# Mutating a nanobody against a GFA family protein

The target is a GFA family protein from Pseudomonadota: MQRTARCHCGNLTVECRGEPVNVFMCHCEMCQRRTGTAFNLGAWFPQGDVKISGPRKSYQRSGELGAQWTFQFCPNCGTSVCWTLESVFPDQVGVAVGCFADPGFPAPTLSFYGARRHAWLTQPAATPSHLGTLGSELE

The starting nanobody, numbered sequentially rather than by an antibody scheme, is: DVQLQASGGGSVQAGGSLRLSCVASQNIRRFISMGWYRQVPGSQRERVALIGPTSAHYAGSVEGRFTISRDNAKNSIYLQMNNLKPEDSAVYYCRANDWGSYWGQGTQVTVSS

The predicted pose of the binder on its target:
Amino acid sequence: MQRTARCHCGNLTVECRGEPVNVFMCHCEMCQRRTGTAFNLGAWFPQGDVKISGPRKSYQRSGELGAQWTFQFCPNCGTSVCWTLESVFPDQVGVAVGCFADPGFPAPTLSFYGARRHAWLTQPAATPSHLGTLGSELE
Amino acid sequence: DVQLQASGGGSVQAGGSLRLSCVASQNIRRFISMGWYRQVPGSQRERVALIGPTSAHYAGSVEGRFTISRDNAKNSIYLQMNNLKPEDSAVYYCRANDWGSYWGQGTQVTVSS
């Protein structure tokens, strides 16, 4: 199975082979601001299964736990399509699920920062939800 | 703390099989991914297999020969290694990730010609 994520204008593409390792929701403030929507819906893929093509720029930021995030976005249209978190996932690439524009993409299996989730937003059934920061326990 | 204990290594002739086990001290459903890595002296650890809630992924060199699986009830993952080659000789480590990264102790796999 192959899927292609694209930025808004189509110049930046990310080809992904196989199924994602994980699909997750993140409601933290950083993800809301970066995406311009109520949450980030992301998927992790092994680096060897990902091919990034086209022009892109990087934005680096320290996360709440000090880990260094690198986000790739299209310089023409601004869409943030993929990212890495080298200190934690040195062999994986995260991809914005919305950039696949595929309603058949697998549903999230984890949700983070539930305490910052918009009150009107319902999560898929049986999605484990962390109330707080990265690494908090499930309940 | 997350503790991971790997076992099942050993010596085998080329063409043989081994099964590695990794037991976590915590509920493995909390992890974004778990996996097996291997390292020969003087080299970086390389990914062999990853497993998440929905799928498993393999390095090209082991695809079709190795199978990763998970058993949530036993808080364990496994690596079934078939048709072993001398190139598969390494110390094998299990790994788990939430937003932290946790490594088990290695287990030696030695494949002789």
């Amino acid at each position: 199975m192959q899927r292609t994520a694209r930025c808004h204008c189509g110049n930046l593409t990310v080809e992904c082979r196989g199924e994602p390792v994980n699909v997750f929701m993140c409601h933290c403030e950083m993800c809301q601001r970066r995406t311009g929507t109520a949450f980030n819906l992301g998927a992790w893929f092994p680096q060897g299964d990902v091919k990034i093509s086209g022009p892109r720029k990087s934005y680096q930021r320290s996360g709440e736990l000090g880990a260094q995030w690198t986000f790739q976005f299209c310089p023409n249209c601004g869409t943030s399509v993929c990212w890495t978190l080298e200190s934690v996932f040195p062999d994986q690439v995260g991809v914005a699920v919305g950039c696949f524009a595929d309603p058949g993409f697998p549903a999230p299996t984890l949700s983070f920062y539930g305490a910052r989730r918009h009150a009107w937003l319902t999560q898929p059934a049986a999605t484990p939800s962390h109330l707080g920061t990265l690494g908090s326990e499930l309940e | 703390d997350v503790q991971l204990q790997a076992s099942g290594g050993g010596s085998v002739q080329a063409g043989g099989s081994l099964r590695l086990s990794c037991v976590a001290s915590q509920n493995i459903r909390r992890f974004i991914s778990m996996g097996w890595y291997r390292q020969v002296p003087g080299s970086q650890r390389e990914r062999v297999a990853l497993i998440g809630p929905t799928s498993a992924h393999y390095a090209g060199s082991v695809e079709g020969r190795f199978t990763i699986s998970r058993d949530n009830a036993k808080n364990s993952i496994y690596l079934q290694m078939n048709n072993l080659k001398p190139e598969d000789s390494a110390v094998y480590y299990c790994r788990a990730n939430d937003w932290g990264s946790y490594w088990g102790q290695g287990t030696q796999v030695t494949v002789s010609s």

Every structure and every change in binding described here is a computational prediction, unconfirmed by experiment.

## The loops around target Asn22

Step 1 is R29H+F31Y+S33W+S101R, and the predicted call is that binding is sharply down. The binder's Ser33, in CDR1, starts with a hydrogen bond to target Gln92, while the other mutated residues only graze the target. Tryptophan may be too bulky to replace serine here, but the variant cannot be docked reliably and no single mutation can be blamed. The starting design remains the baseline.

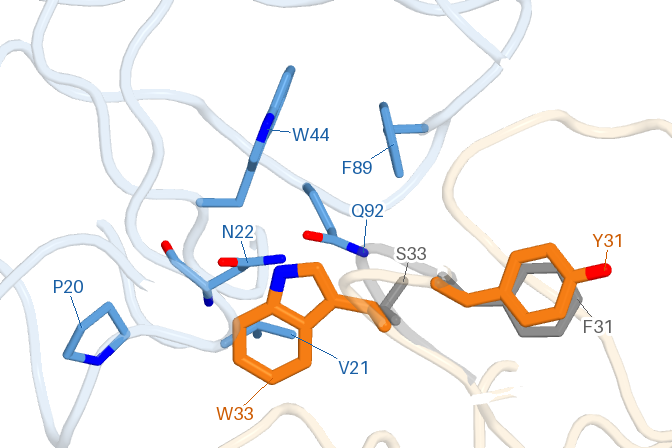
S33W and F31Y laid onto the baseline pose near target Asn22, Trp44, Phe89 and Gln92, with old side chains gray, new ones orange and target residues blue. Only one of the repeated predictions is pictured each time, with dashes for its possible hydrogen bonds; the discussion ignores those that don't recur across predictions.

If P53I is engineered into the binder in step 2, the target is expected to find it a looser partner. Pro53, in CDR2, rests against target Asn22 and Thr109. Replacing proline frees the backbone, which may unsettle this version of the loop, although no dependable pose is available to show it. The baseline stays.

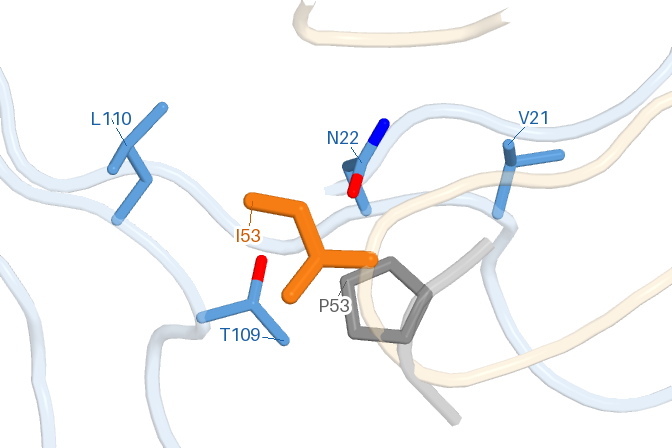
P53I beside target Val21, Asn22, Thr109 and Leu110.

In step 3, the predicted effect of R30Q on binding is neutral. Arg30 of CDR1 brushes target Gly135, and Gln30 brushes Leu134 instead. Such a peripheral position appears to have little use for a positive charge. The baseline is unchanged.

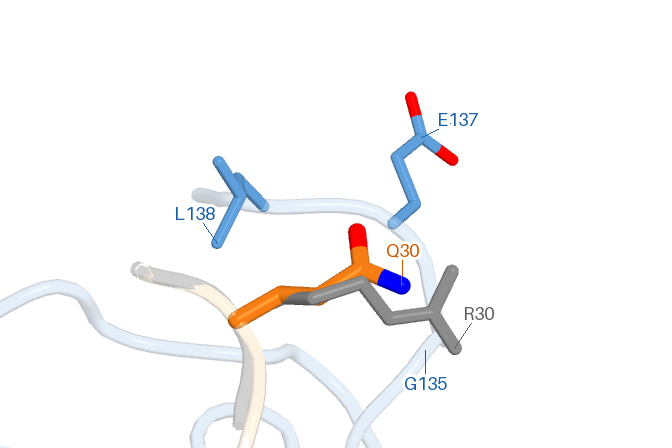
R30Q near target Gly135, Glu137 and Leu138.

Step 4 is R30Q+I32F+P53I+D98N, and the computed call is that binding is up. In CDR1, Phe32 keeps the backbone hydrogen bond to target Asn22 and the packing on Phe89 and Phe112. It trades isoleucine's packing on Asn22 and Trp44 for Phe24, Val88 and Leu134, a greasy surface well suited to an aromatic ring. The binder's Ile53 adds a backbone hydrogen bond to Asn22 and reaches Leu110, while Gln30 and Asn98 remain marginal.

Elsewhere, binder Arg47 gains hydrogen bonds to the backbone of target Pro90 and Asp91, and binder Asn97 shifts from Phe89 to Pro90. Binder His57 and Arg95 lose their bonds to Asp49 and Val88, respectively. No one mutation can take the credit, but the contrast with step 2 suggests that Ile53 depends on its context. This variant becomes the baseline.

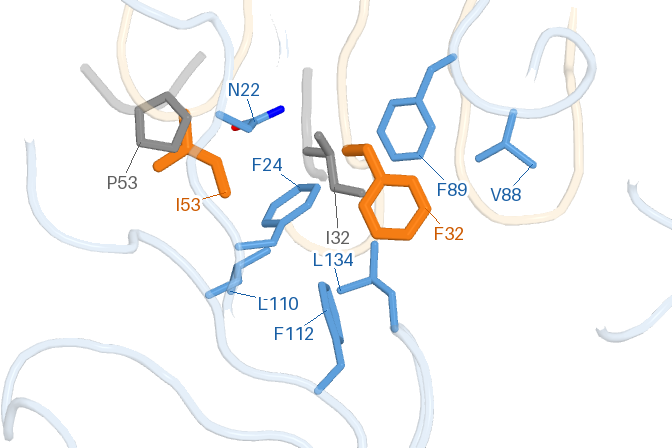
I32F and P53I among target Asn22, Phe24, Val88, Phe89, Leu110, Phe112 and Leu134.

## CDR1 and CDR2 beside target Val88 and Glu19

If S33N is introduced in step 5, the target is predicted to find the binder a tighter partner. In the current baseline, Ser33 makes only glancing contact with target Gln92. Asn33 forms a hydrogen bond to the backbone of target Val88, probably because its amide reaches a little farther than the serine hydroxyl. The mutation joins the baseline.

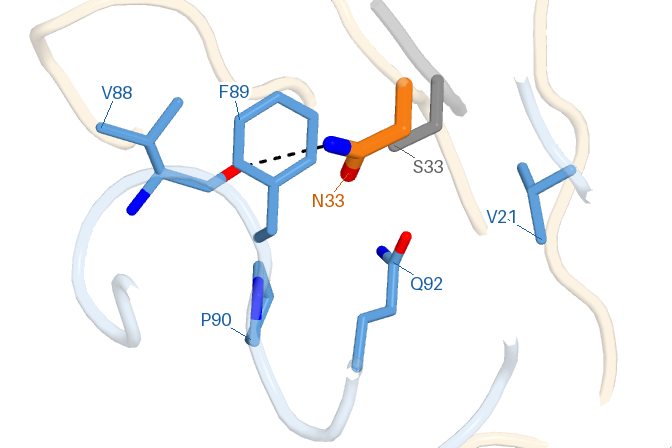
S33N beside target Val88, Phe89, Pro90 and Gln92.

In step 6, the modelled effect of F32Y+S55V+G100L+S101G on binding is strongly negative. Tyr32 brings a hydroxyl to a hydrophobic patch, and Val55 removes one from the CDR2 residue that bonds to the backbone of target Pro20. Gly100 and Ser101 of CDR3 only skim target Ser87, though moving a glycine could reshape their loop. With no trustworthy pose, these possibilities cannot be separated, and the set is dropped.

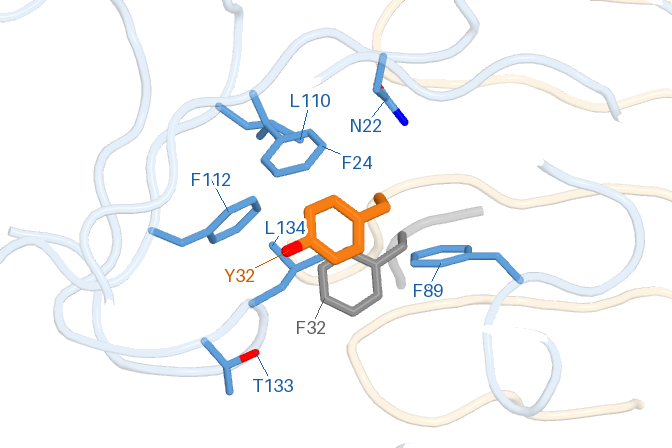
F32Y among target Asn22, Phe24, Phe89, Phe112 and Leu134.

Step 7 is H57K, and the predicted call is that binding is up. His57 of CDR2 bonds to the backbone of target Glu19 and lies against Val21 and Pro46. Lys57 gives up Val21 but keeps the rest, packs on Glu19, bonds to the backbone of Arg17 and forms a salt bridge with Asp49. A long, positively charged side chain seems well matched to this acidic neighborhood.

Nearby, binder Ile53 gains a main-chain hydrogen bond with target Val21 and binder Thr54 settles on Pro20, while Asn97 in CDR3 loses its packing on Val88. Lys57 is carried forward.

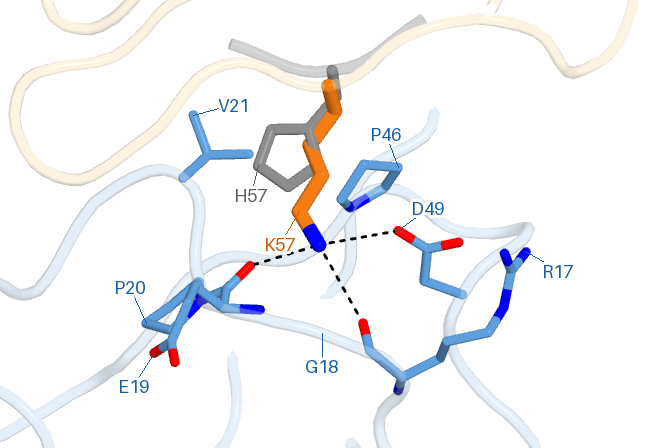
H57K beside target Arg17, Glu19, Val21, Pro46 and Asp49.

## CDR1 and the surface around target Phe89

If F32M is made in step 8, the target is expected to find the binder a much looser partner. Met32 still touches many hydrophobic residues, adding target Trp44 and Leu110, but it leaves Phe24 and Val88. The binder's Asn33 and Arg47 also lose their hydrogen bonds to the target backbone, and new contacts from Asn97 and Asn98 apparently do not compensate. A flexible chain may position its neighbors less well than a rigid ring does. Phe32 stays.

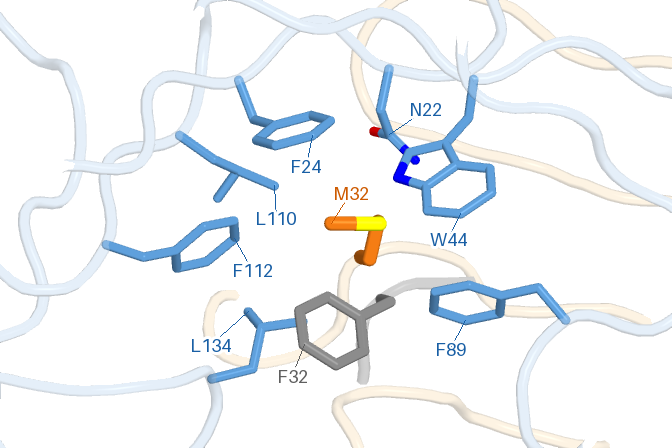
F32M among target Asn22, Phe24, Trp44, Phe89, Leu110, Phe112 and Leu134.

In step 9, the computed effect of F32L on binding is strongly negative. Leu32 keeps the backbone bond to target Asn22 and packs on Phe24, Phe89 and Leu134, but no longer on Val88 or Phe112. Together with methionine, it suggests that hydrophobicity alone is insufficient and that the ring's size and shape matter. The baseline holds.

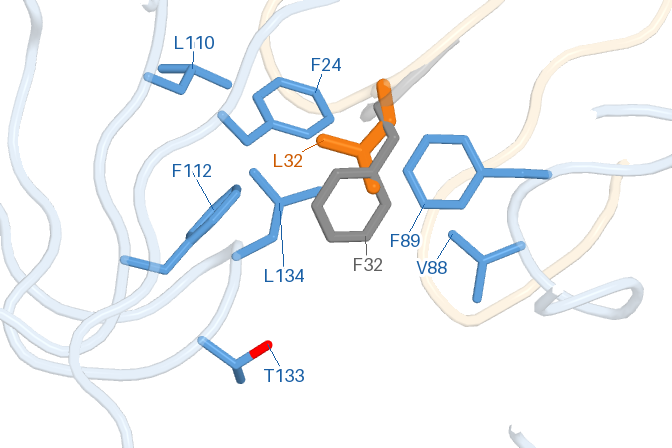
F32L among target Phe24, Val88, Phe89, Phe112 and Leu134.

Step 10 is F31T+F32L+K57W+S101L, and the predicted call is that binding is far down. No credible pose emerges. The set includes Leu32, already costly alone, and removes the charge that pairs binder Lys57 with target Asp49. Binder Phe31 only grazes Leu134 and Ser101 has no lasting contact, so little can be concluded about either. None of these mutations is kept.

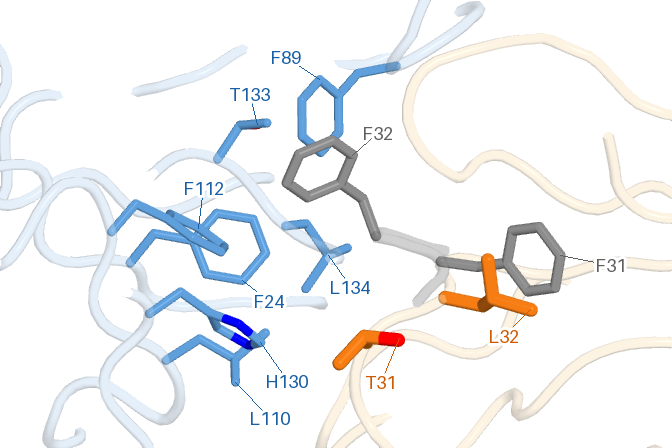
F32L and F31T laid onto the baseline pose near target Phe24, Phe89, Phe112, Thr133 and Leu134.

If N33F is engineered in step 11, the target is predicted to find the binder a far weaker partner. A phenyl ring cannot reproduce the hydrogen bond from Asn33 to the backbone of target Val88, and it may also crowd the site. The model finds no convincing placement with which to check this. Asn33 remains.

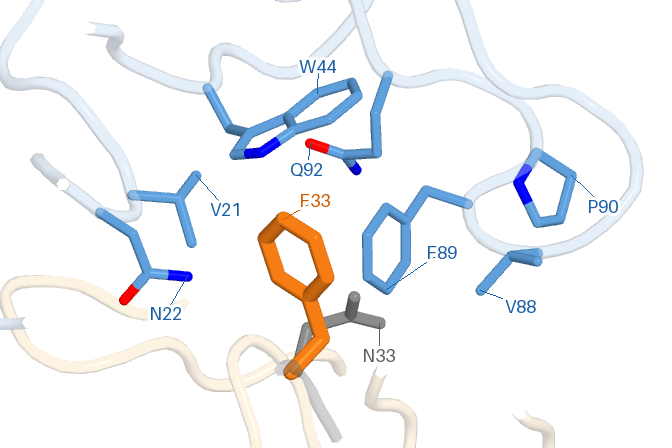
N33F near target Asn22, Trp44, Val88, Phe89 and Gln92.

## CDR1 and CDR2 around target Val21 and Gln92

In step 12, the expected effect of I53V on binding is neutral. Val53 preserves the backbone hydrogen bonds to target Val21 and Asn22 and the packing on Thr109, losing only Leu110. The main chain therefore seems to matter more here than isoleucine's extra carbon. The baseline retains Ile53.

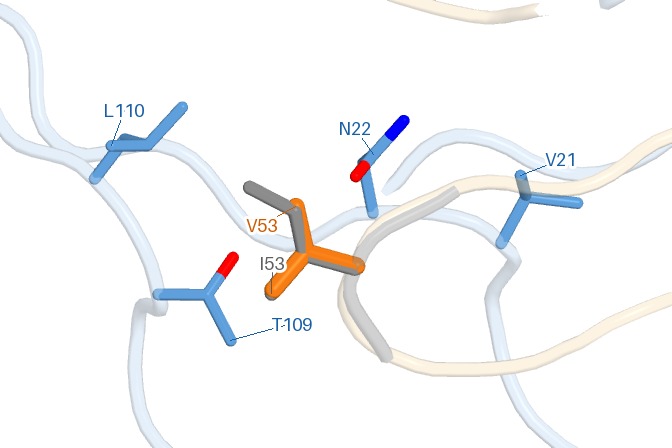
I53V beside target Val21, Asn22, Thr109 and Leu110.

Step 13 is R29F, and the modelled call is that binding is steeply down. Arg29 of CDR1 has only a faint contact with target Leu134, and the variant gives no reliable pose, so the contacts do not explain the result. Arginine is retained.

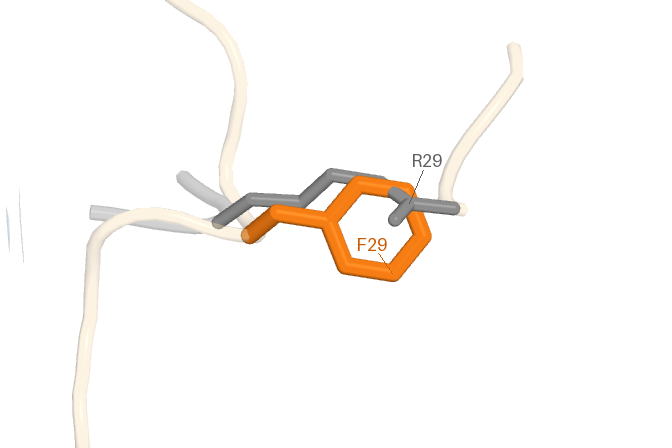
R29F, with no target residue close enough to be drawn.

If N33Q is introduced in step 14, the target is expected to find the binder a much looser partner. Gln33 has the same amide as asparagine on a longer stalk, and it packs on target Phe89 and bonds to Gln92 in place of the Val88 backbone. Binder Ser55 gains a bond to the backbone of Glu19, but in CDR3, Asn97 leaves target Pro90 and Trp99 leaves Leu65 and Ala67. The extra length appears to misplace the amide and disturb the adjacent loop. The baseline keeps Asn33.

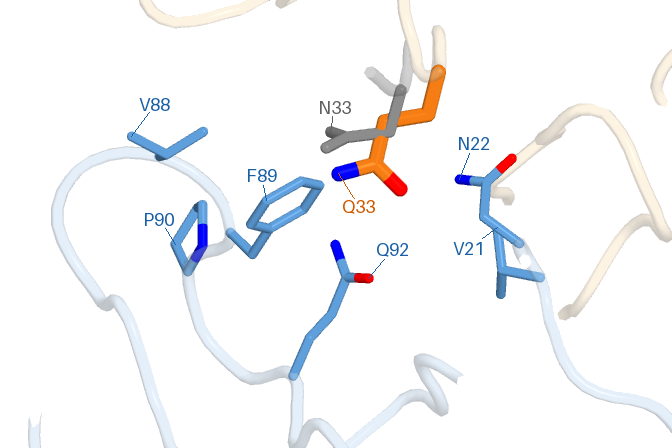
N33Q beside target Val88, Phe89, Pro90 and Gln92.

In step 15, the predicted effect of R29P+F31R+F32Y+N33L on binding is strongly negative. Leu33 cannot make the side-chain bond to target Val88, and Tyr32 adds polarity at the hydrophobic patch. Pro29 and Arg31 replace CDR1 residues that merely brush target Leu134, although proline could constrain the loop. The complex cannot be modelled with confidence, so the cause stays open and the set is discarded.

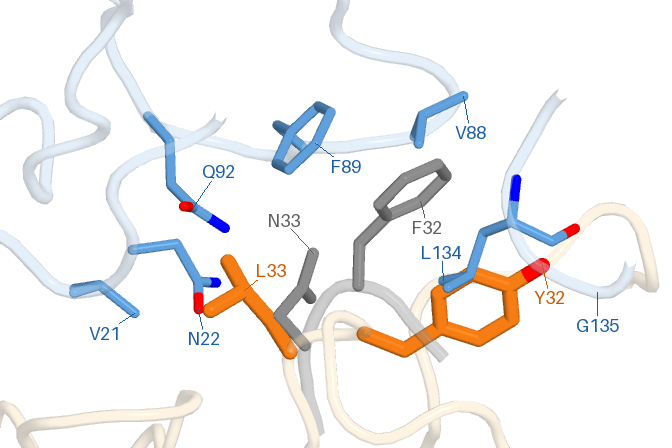
F32Y and N33L laid onto the baseline pose near target Asn22, Val88, Phe89, Gln92 and Leu134.

Step 16 is L50V, and the computed call is that binding is sharply down. Leu50 of CDR2 packs against target Val21 and Gln92. Valine is shorter and branches closer to the backbone, so it may fail to span that space, though no dependable pose confirms this. Leu50 stays.

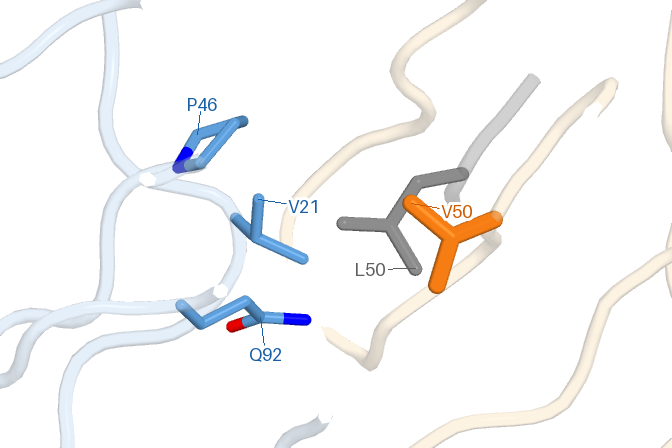
L50V near target Val21, Pro46 and Gln92.

## The whole interface

The best design is the baseline reached in step 7, carrying R30Q+I32F+S33N+P53I+H57K+D98N. It is predicted to bind far better than the starting nanobody, with moderate confidence in the modelled interface.

Its sequence is: DVQLQASGGGSVQAGGSLRLSCVASQNIRQFFNMGWYRQVPGSQRERVALIGITSAKYAGSVEGRFTISRDNAKNSIYLQMNNLKPEDSAVYYCRANNWGSYWGQGTQVTVSS

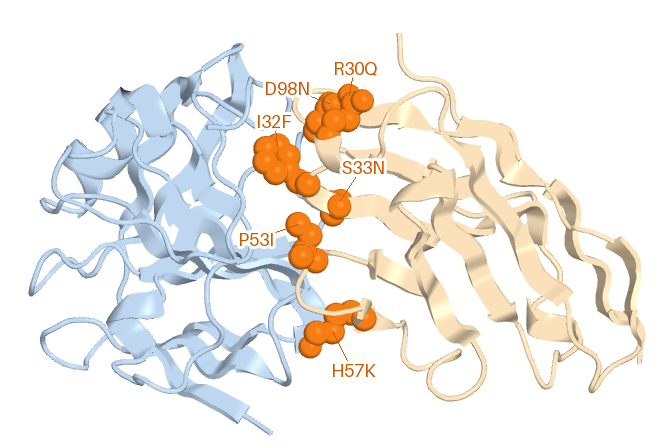
The final complex, with the target pale blue, the binder pale orange and the side chains that differ from the start shown as orange spheres.

In CDR1, the predictions favor phenylalanine at position 32, against target Phe24, Val88, Phe89, Phe112 and Leu134. Beside it, they favor asparagine at 33, whose short amide reaches the Val88 backbone. In CDR2, they favor leucine at 50 and lysine at 57, the latter paired with target Asp49. Binder residues 53 to 55 form main-chain bonds with target Val21, and either isoleucine or valine serves at 53 in this setting.

Framework Arg47 bonds to the backbone of target Pro90 and Asp91, binder Arg95 and Asn97 rest on Pro90, and binder Trp99 covers a largely hydrophobic patch including Leu65, Ala67 and Leu85. These positions are never mutated here, so their preferences remain untested.

The predictions argue against methionine or leucine at 32, glutamine or phenylalanine at 33, valine at 50 and phenylalanine at 29, despite that position's scant contact. Tyrosine at 32 is suspect, but appears only alongside other mutations. Overall, they favor a binder that fits an aromatic ring to the hydrophobic patch, places polar groups at the right distance from the exposed target backbone and offers a positive charge to Asp49.